# A minibinder on the helical face of holo-[acyl-carrier-protein] synthase

The binder covers a largely helical patch of holo-[acyl-carrier-protein] synthase from Rickettsiales, where hydrophobic side chains lie among charged ones, bordered by a strand and a loop.

Target sequence: MIYGIGTDIIHIPRIEQLINKYSTKFINRILGKNEITIYQSLSIKQQTNFVAKRFAGKESVAKAIGTGITSSLLLPDIEILNNNLGKPIVYIPNAAKILLNNKKLTEYKIDISLSDDHPLAIAFTVISAST

Starting minibinder, 64 residues: MDVATAARNLLERVLQAPTNEEAELSLSQIRDVIRIFASDPPEDRRAAERILREGREYVERRRQ

Predicted starting complex, target first:
């Protein structure tokens, strides 16, 4: 059973302009700690794409949960990290887990797909429950 | 910097944009900073939302 879906499309140059204007403090408001470590290891060209895809990804996750990004569900609280095969895995904060449990979703899966083709980045998230 | 200041600065870019396309890009950036600065105090976030409404109304009028 599908509990929720979320999509987001981002114009990469739009985000690049914001990153260039607001620098390091902007990055810390988008990326979580584990993602910042990865970000710092990337080339400058790769960094913009990484941030844009994560921004789109986290927006799509928040939409699938049903709240969107709010003061109670911040961008850095959601992390999207690749496993050994390169598959993106979503990690949500305890507050979001409690929210899903209050909706009686204790056995759920969060799946995400990320893609980019300059100038666009897209994310799609599905939250499904075991029957 | 707070989200209301960022939104006001971006609104100035909306109002001064030479094309509708550039105005819409700057308008989208106001939406972006509201989400990115979602941890800011409620009064600043509410001010940024009002600024976003002002920008949307301007872009709609410009298109007519």
């Amino acid at each position: 059973m599908i509990y929720g879906i979320g999509t987001d499309i981002i114009h990469i140059p739009r985000i690049e302009q914001l990153i260039n204007k607001y620098s390091t403090k902007f990055i810390n408001r988008i990326l979580g700690k584990n993602e910042i470590t990865i970000y710092q290891s990337l080339s400058i060209k790769q960094q913009t794409n990484f941030v844009a895809k994560r921004f789109a990804g986290k927006e799509s996750v928040a939409k699938a949960i049903g709240t969107g990004i709010t003061s109670s569900l911040l961008l850095p609280d959601i992390e999207i990290l690749n496993n050994n095969l390169g598959k993106p895995i979503v990690y949500i904060p305890n507050a979001a887990k409690i929210l899903l449990n209050n909706k009686k979703l204790t056995e759920y899966k969060i799946d995400i797909s990320l893609s980019d083709d300059h100038p666009l980045a897209i994310a799609f998230t599905v939250i499904s429950a075991s029957t | 910097m707070d989200v209301a200041t960022a939104a006001r600065n971006l609104l100035e870019r909306v109002l001064q944009a030479p094309t509708n396309e550039e105005a819409e890009l700057s308008l989208s950036q106001i939406r972006d900073v509201i989400r990115i600065f979602a941890s800011d105090p409620p009064e600043d976030r509410r001010a940024a939302e009002r600024i976003l409404r002002e920008g949307r109304e301007y872009v709609e009028r410009r298109r007519q």

All structures and binding changes here are computed predictions, not measurements. Each step makes substitutions in the parent sequence, the best design up to that point.

## The edges of the interface

The first step pairs L10A with R45K. The binder's Leu10, in helix 1, grazes target Leu18, and its Arg45, in helix 3, grazes target Ser71. This form is predicted to perform far worse than the parent sequence and is dropped. The model cannot place it with confidence. Such faint contacts hardly explain the loss, though either residue might support the binder's own fold.

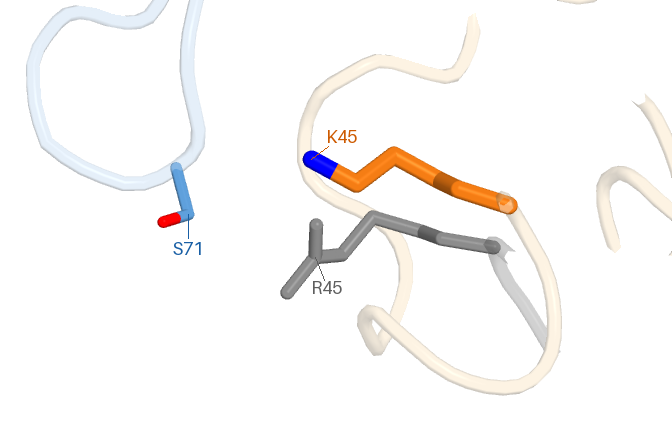
R45K near target Ser71, with the old side chain gray, the new one orange and target residues blue, as in all the close-ups. Each close-up shows one of several predicted models, with close polar atoms joined by dashes; a bond that most other predictions lack is treated as absent in the text.

Next come A6I and N9E in helix 1, where Ala6 only brushes target Tyr22 and Asn9 only brushes target Lys21. The binder is now predicted to bind more readily, and both substitutions enter the parent sequence. Ile6 packs against Tyr22, while Glu9 forms a salt bridge with Lys21 and a hydrogen bond to Tyr22. Binder Leu10 also settles onto target Leu18. Added hydrophobic surface and a complementary charge could each contribute.

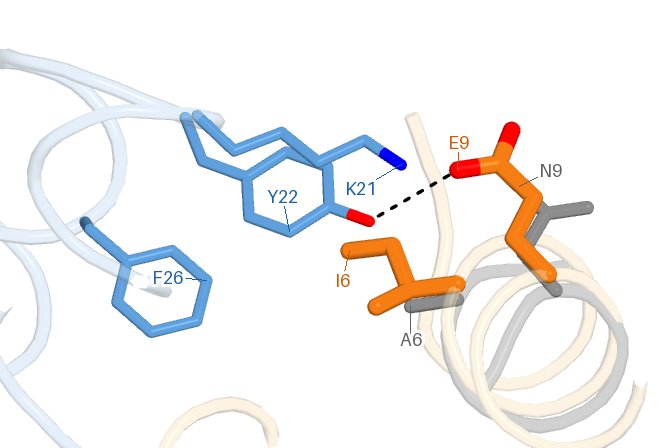
N9E and A6I with target Lys21, Tyr22 and Phe26.

L25F and S39G lie at opposite ends of helix 2. Leu25 rests on target Arg14, while Ser39, in the following loop, hydrogen-bonds to target Arg29 and lies against target Leu74. This form grips the target more tightly in the model, and both are carried forward. Phe25 spreads over the target's His11, Pro13 and Arg14, whereas Gly39 keeps only a trace of contact with Leu74. Binder Val33 and Arg35 leave target Phe26 and Ile69, respectively. The broad ring plausibly outweighs these losses, but glycine's flexibility may also help.

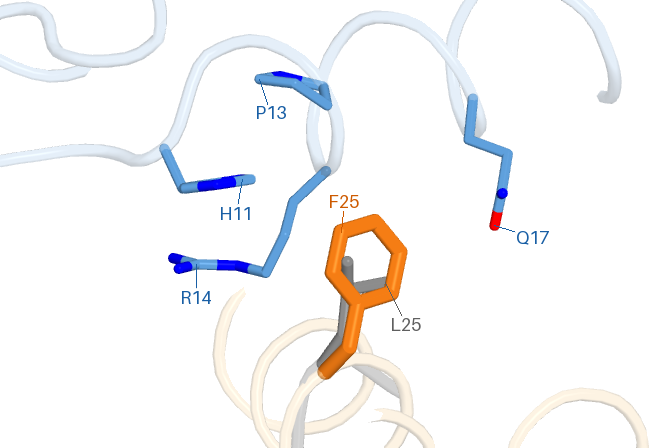
L25F with target His11, Pro13, Arg14 and Gln17.

## Helix 2 across the middle of the site

D32A and R35E alter charged positions in helix 2. Asp32 forms a salt bridge with target Arg14 and lies against target Phe55, and Arg35 forms a salt bridge with target Glu59. The variant is predicted to bind far less strongly than the parent sequence and is discarded. No reliable pose emerges. The likely cause is electrostatic, since alanine cannot pair with Arg14 and glutamate should repel Glu59.

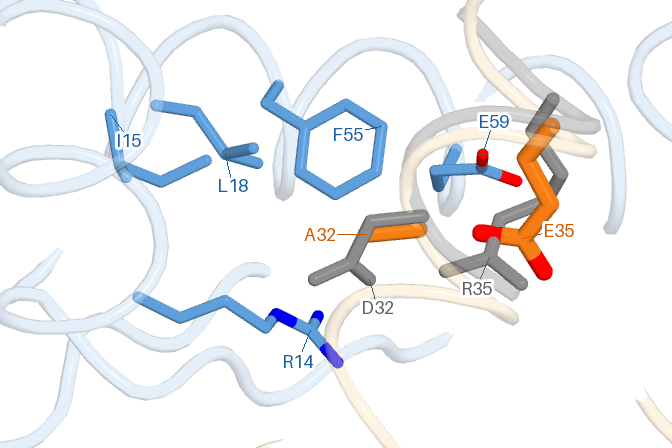
R35E and D32A with target Arg14, Ile15, Leu18, Phe55 and Glu59.

The following step combines Q29L and F37D. Binder Gln29 hydrogen-bonds to target Gln17 and the backbone of target Arg14, and packs against Arg14 and target Leu18. Binder Phe37 leans on target Arg29. The computed performance falls far below that of the parent sequence, which stays. The binder's position becomes uncertain. Leucine cannot make the amide's hydrogen bonds and aspartate cannot replace a ring's surface, but their effects cannot be separated here.

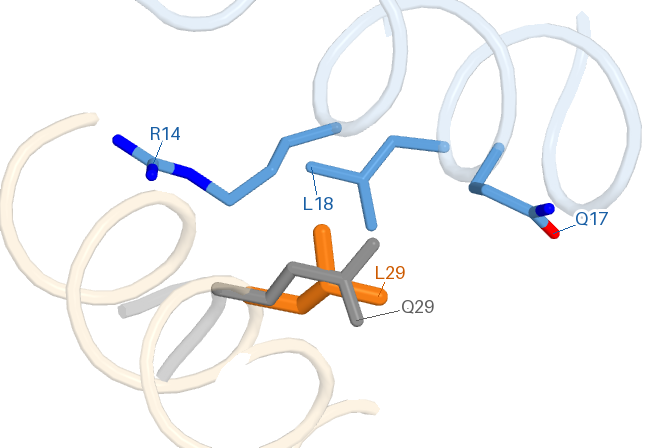
Q29L with target Arg14, Gln17 and Leu18.

F37W, made alone, enlarges the ring that leans on target Arg29. The binder is expected to bind about as before, so Phe37 stays. Trp37 covers target Phe26 as well as Arg29, but binder Met1 and Leu10 lose their packing on target Lys25 and Leu18, respectively. The site seems to accept either ring, with gains and losses perhaps cancelling.

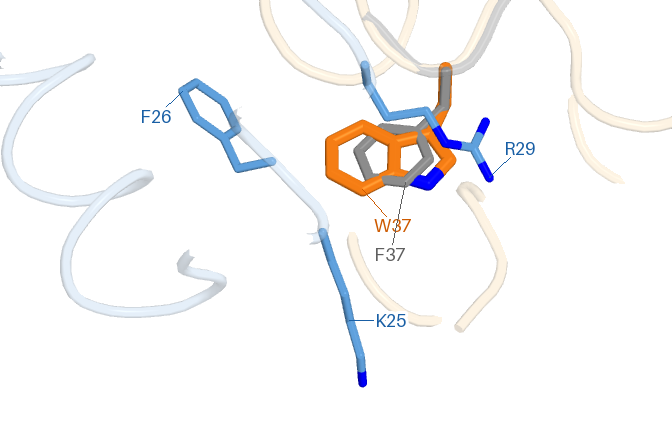
F37W with target Lys25, Phe26 and Arg29.

Q29M replaces the glutamine that hydrogen-bonds to the target's Gln17 and Arg14 backbone. The modelled grip is about as tight, and the parent sequence is unchanged. Met29 loses those bonds but still packs on target Arg14 and Leu18. Binder Arg35 gains the target's Asp8 and Phe55, while binder Leu10 slips off Leu18. The hydrogen bonds thus appear dispensable, at least when a flexible, unbranched side chain fills the space.

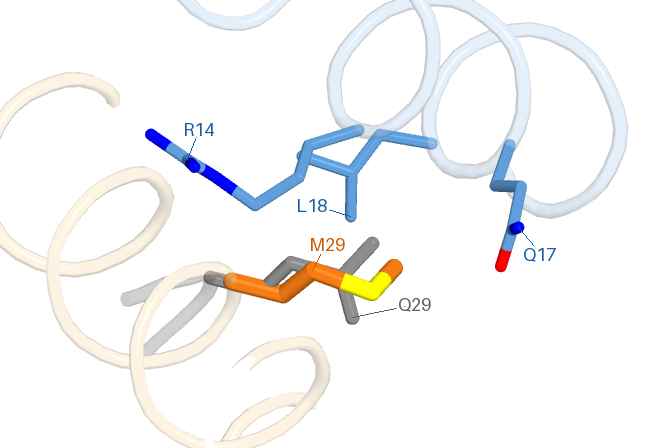
Q29M with target Arg14, Gln17 and Leu18.

R35D reverses the charge of the arginine paired with target Glu59. This variant is predicted to bind less strongly than the parent sequence and is set aside. Asp35 lies against the target's Glu59 and Ile69, and binder Leu10 loses its contact with target Leu18. Exchanging a salt bridge for neighbouring negative charges probably accounts for the decline.

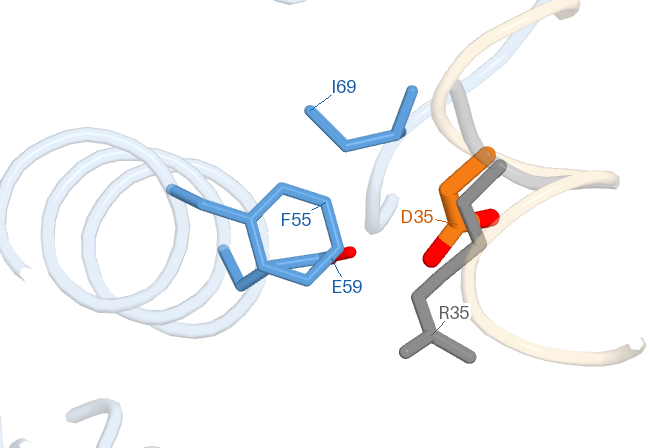
R35D with target Phe55, Glu59 and Ile69.

## Where helices 1 and 2 meet the target

E9F puts a ring in place of the helix 1 glutamate that pairs with target Lys21 and hydrogen-bonds to target Tyr22. This form is predicted to perform far worse, so Glu9 remains. The model finds no trustworthy arrangement. Phenylalanine can make neither polar interaction, but the starting design manages with an asparagine that scarcely touches the target, so the ring's bulk or hydrophobicity may also be at fault.

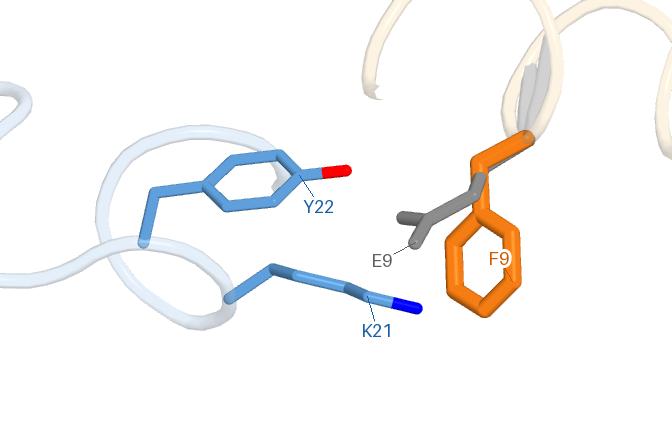
E9F, laid onto the parent's pose, with target Lys21 and Tyr22.

V33A and I36S shorten hydrophobic side chains on helix 2. Val33 sits on target Leu18, and Ile36 nestles among the target's Phe26, Arg29, Ile30, Phe55 and Leu75. The binder is now expected to bind far less readily, and neither is kept. It has no convincing pose. A small, polar serine would leave that mostly hydrophobic pocket unfilled, making I36S the stronger suspect, though V33A may share the blame.

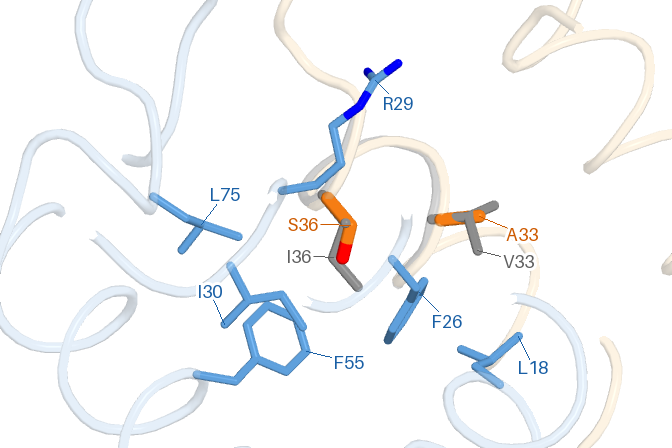
I36S and V33A, laid onto the parent's pose, with target Leu18, Phe26, Arg29, Ile30, Phe55 and Leu75.

L10F and Q29H bring rings to positions that both pack on target Leu18, with Gln29 also bonding to the target's Gln17 and Arg14 backbone. The predicted grip is far weaker, and the pair is rejected. Both rings reach Leu18, and His29 keeps the bond to Gln17, but the backbone bond goes and binder Val33 leaves Leu18. Since Met29 manages without that bond, crowding around Leu18 seems the likelier explanation.

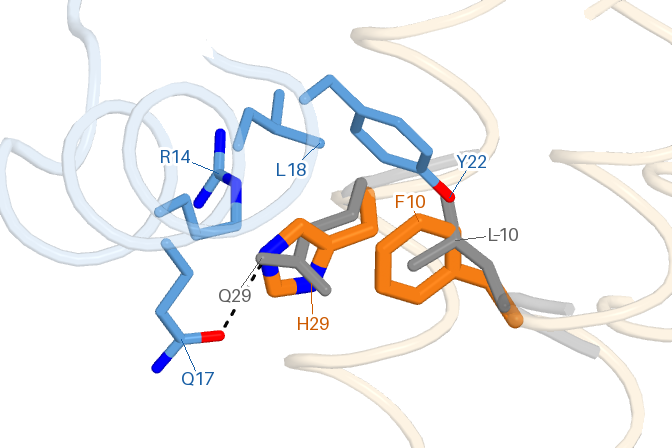
Q29H and L10F with target Arg14, Gln17, Leu18 and Tyr22.

I6F and Q29I replace the isoleucine on target Tyr22 and the glutamine bonded to target Arg14 and Gln17. In the model, the variant binds far less strongly than the parent sequence, which stands. Phe6 reaches target Leu18 as well as Tyr22, and Ile29 packs on Arg14 and Leu18 without hydrogen bonds. Binder Met1 and Leu10 lose contact with target Lys25 and Leu18, respectively. The ring may displace helix 1, or branched isoleucine may fit less well than methionine.

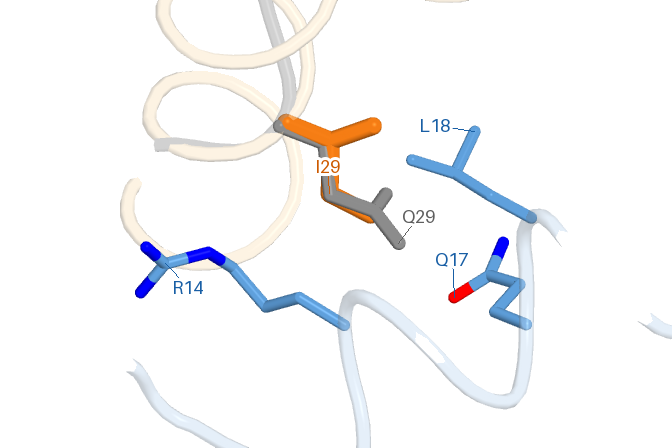
Q29I with target Arg14, Gln17 and Leu18.

I6M and D40E are conservative substitutions. Ile6 packs on target Tyr22, and Asp40, in the loop after helix 2, forms a salt bridge with target Arg29. This form is predicted to perform worse than the parent sequence and is not adopted. Met6 and Glu40 preserve both interactions, though binder Ala38 leaves target Thr70. The contacts explain little, but longer, more flexible side chains may cost more to hold in place.

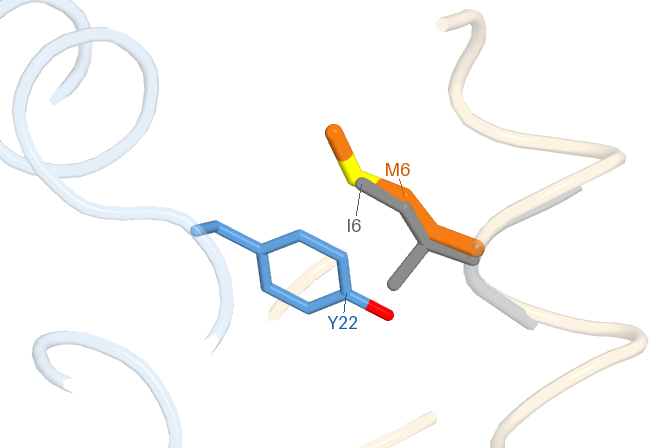
I6M with target Tyr22.

## The flanks of the site

R35Y and R45P remove the binder arginines that pair with target Glu59 and graze target Ser71, respectively. The binder is predicted to bind far less readily, and both arginines stay. Its placement is unresolved. Tyrosine forfeits the salt bridge, while proline, lacking a backbone amide hydrogen, could disrupt helix 3.

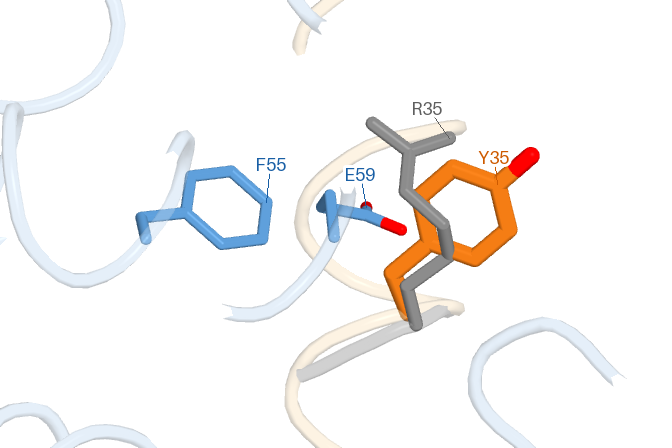
R35Y, laid onto the parent's pose, with target Phe55 and Glu59.

S28G removes a small helix 2 side chain that rests on target Arg14. This form is computed to grip more tightly and becomes the parent sequence. Gly28 hardly touches Arg14, but binder Asp32 now packs on target Ile15 and binder Arg35 forms a salt bridge with target Asp8. Binder Ala38 leaves target Thr70, and binder Arg31 comes near the like-charged Arg14. Glycine usually destabilizes helices, yet here the freed space may let helix 2 seat better.

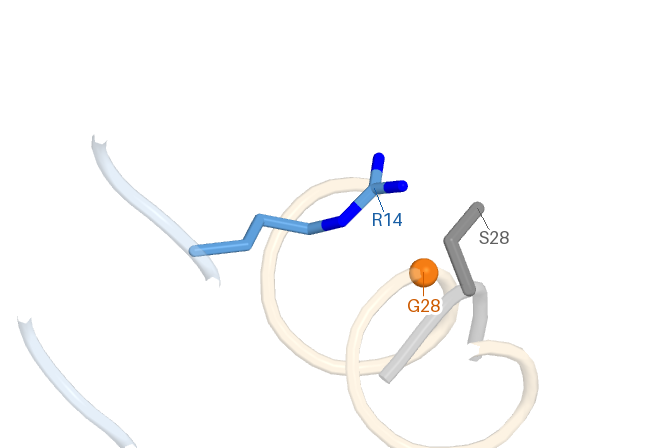
S28G with target Arg14.

F25L and V33G both trim helix 2. Phe25 covers the target's His11, Pro13, Arg14 and Gln17, and Val33 sits on target Leu18. The variant is expected to bind far less strongly than the parent sequence and is abandoned. Leu25 reaches only Arg14, Gly33 makes no lasting contact, and binder Arg35 loses target Asp8 and Phe55. Reduced packing probably contributes, and another glycine may loosen the helix.

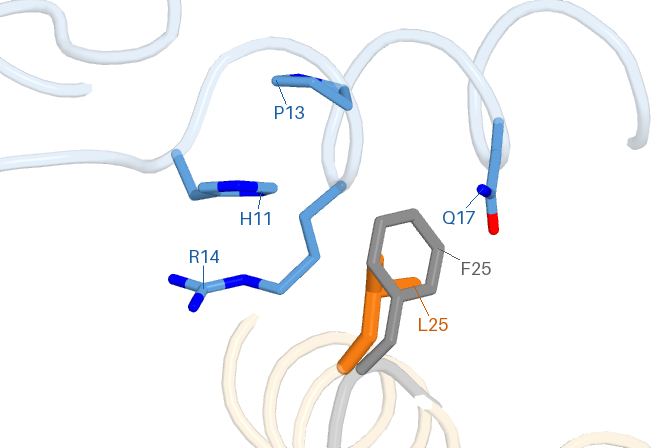
F25L with target His11, Pro13, Arg14 and Gln17.

R13D reverses a helix 1 charge that sits close to the positively charged target Lys21. Predicted performance is on a par with the parent sequence, so Arg13 stays. Asp13 does form a salt bridge with Lys21. Ion pairs at an interface's edge often add little because water competes for them, which may be the case here.

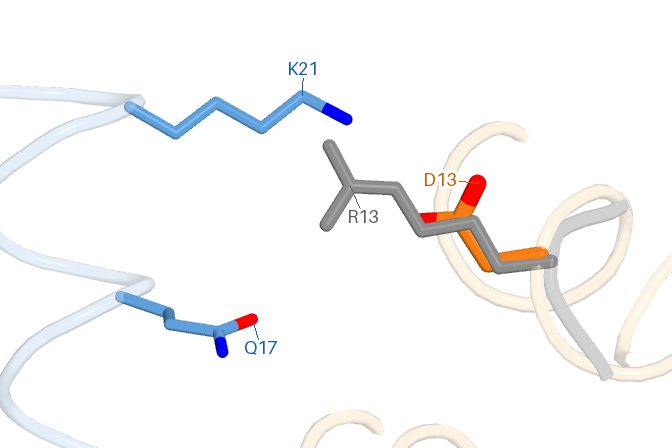
R13D with target Gln17 and Lys21.

L15R changes a helix 1 leucine that has no persistent contact with the target. Modelled binding is much as before, and Leu15 is retained. Arg15 makes no steady contact either, consistent with a position outside the interface.

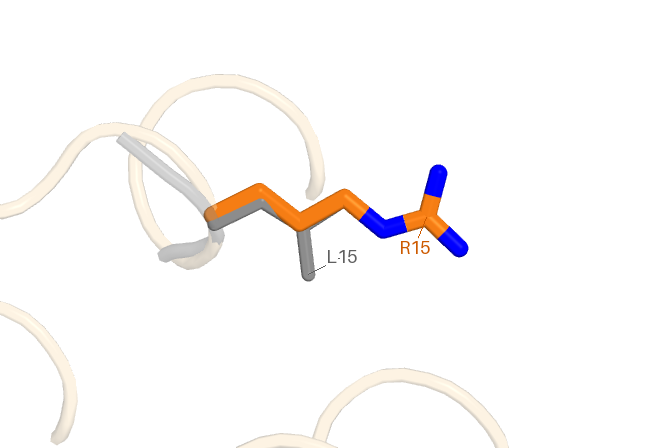
L15R, with no target residue close enough to be drawn.

F37E and A38N sit where helix 2 gives way to the loop. Phe37 packs on target Phe26 and Arg29, and Ala38 skims the target's Ile69, Thr70, Ser71 and Leu74. The predicted grip is far weaker, and the parent sequence stands. Glu37 lies against Leu74 while Asn38 takes over contact with Arg29. Binder Gln29 and Asp32 lose their packing on target Leu18 and Phe55, respectively. This suggests that helix 2 shifts, possibly for lack of the ring.

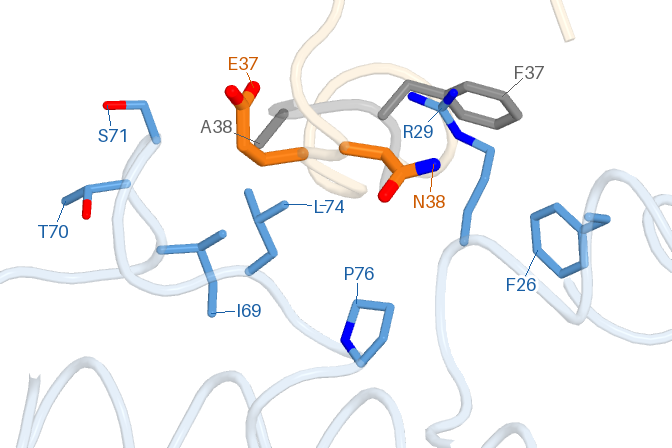
F37E and A38N with target Phe26, Arg29, Ile69, Thr70, Ser71, Leu74 and Pro76.

## The interface as a whole

The best design carries A6I, N9E, L25F, S28G and S39G. It is predicted to bind far better than the starting design, with a confidently modelled interface.

Final sequence: MDVATIARELLERVLQAPTNEEAEFSLGQIRDVIRIFAGDPPEDRRAAERILREGREYVERRRQ

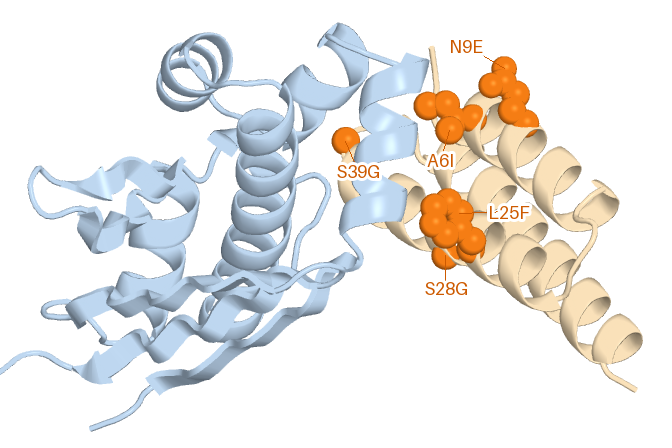
The final complex, with the target pale blue, the binder pale orange and side chains that differ from the start shown as orange spheres.

The predictions favor a binder whose helix 2 carries most of the interface. Ile36 fills the pocket around target Phe26, Ile30 and Phe55, Val33 covers target Leu18, and aromatic rings at binder positions 25 and 37 lie over target Pro13 and Arg29, respectively. Most of this evidence comes from paired substitutions, so individual contributions remain uncertain. Single substitutions favor glycine over serine at binder position 28, and allow methionine for Gln29 and tryptophan for Phe37.

The favored charges complement the target, with binder Asp32 facing Arg14, Arg35 facing Asp8 and Glu59, and Asp40 facing Arg29. On helix 1, the predictions favor Ile6 and Glu9 beside target Tyr22, although the salt bridge from Glu9 to target Lys21 is absent from the final model. Binder positions 13 and 15 tolerate the changes tried.

The predictions argue against an acid at binder position 35 or phenylalanine at 9. More tentatively, they discourage acids at 37, smaller side chains at 33 and 36, and added rings or branching that crowd target Leu18.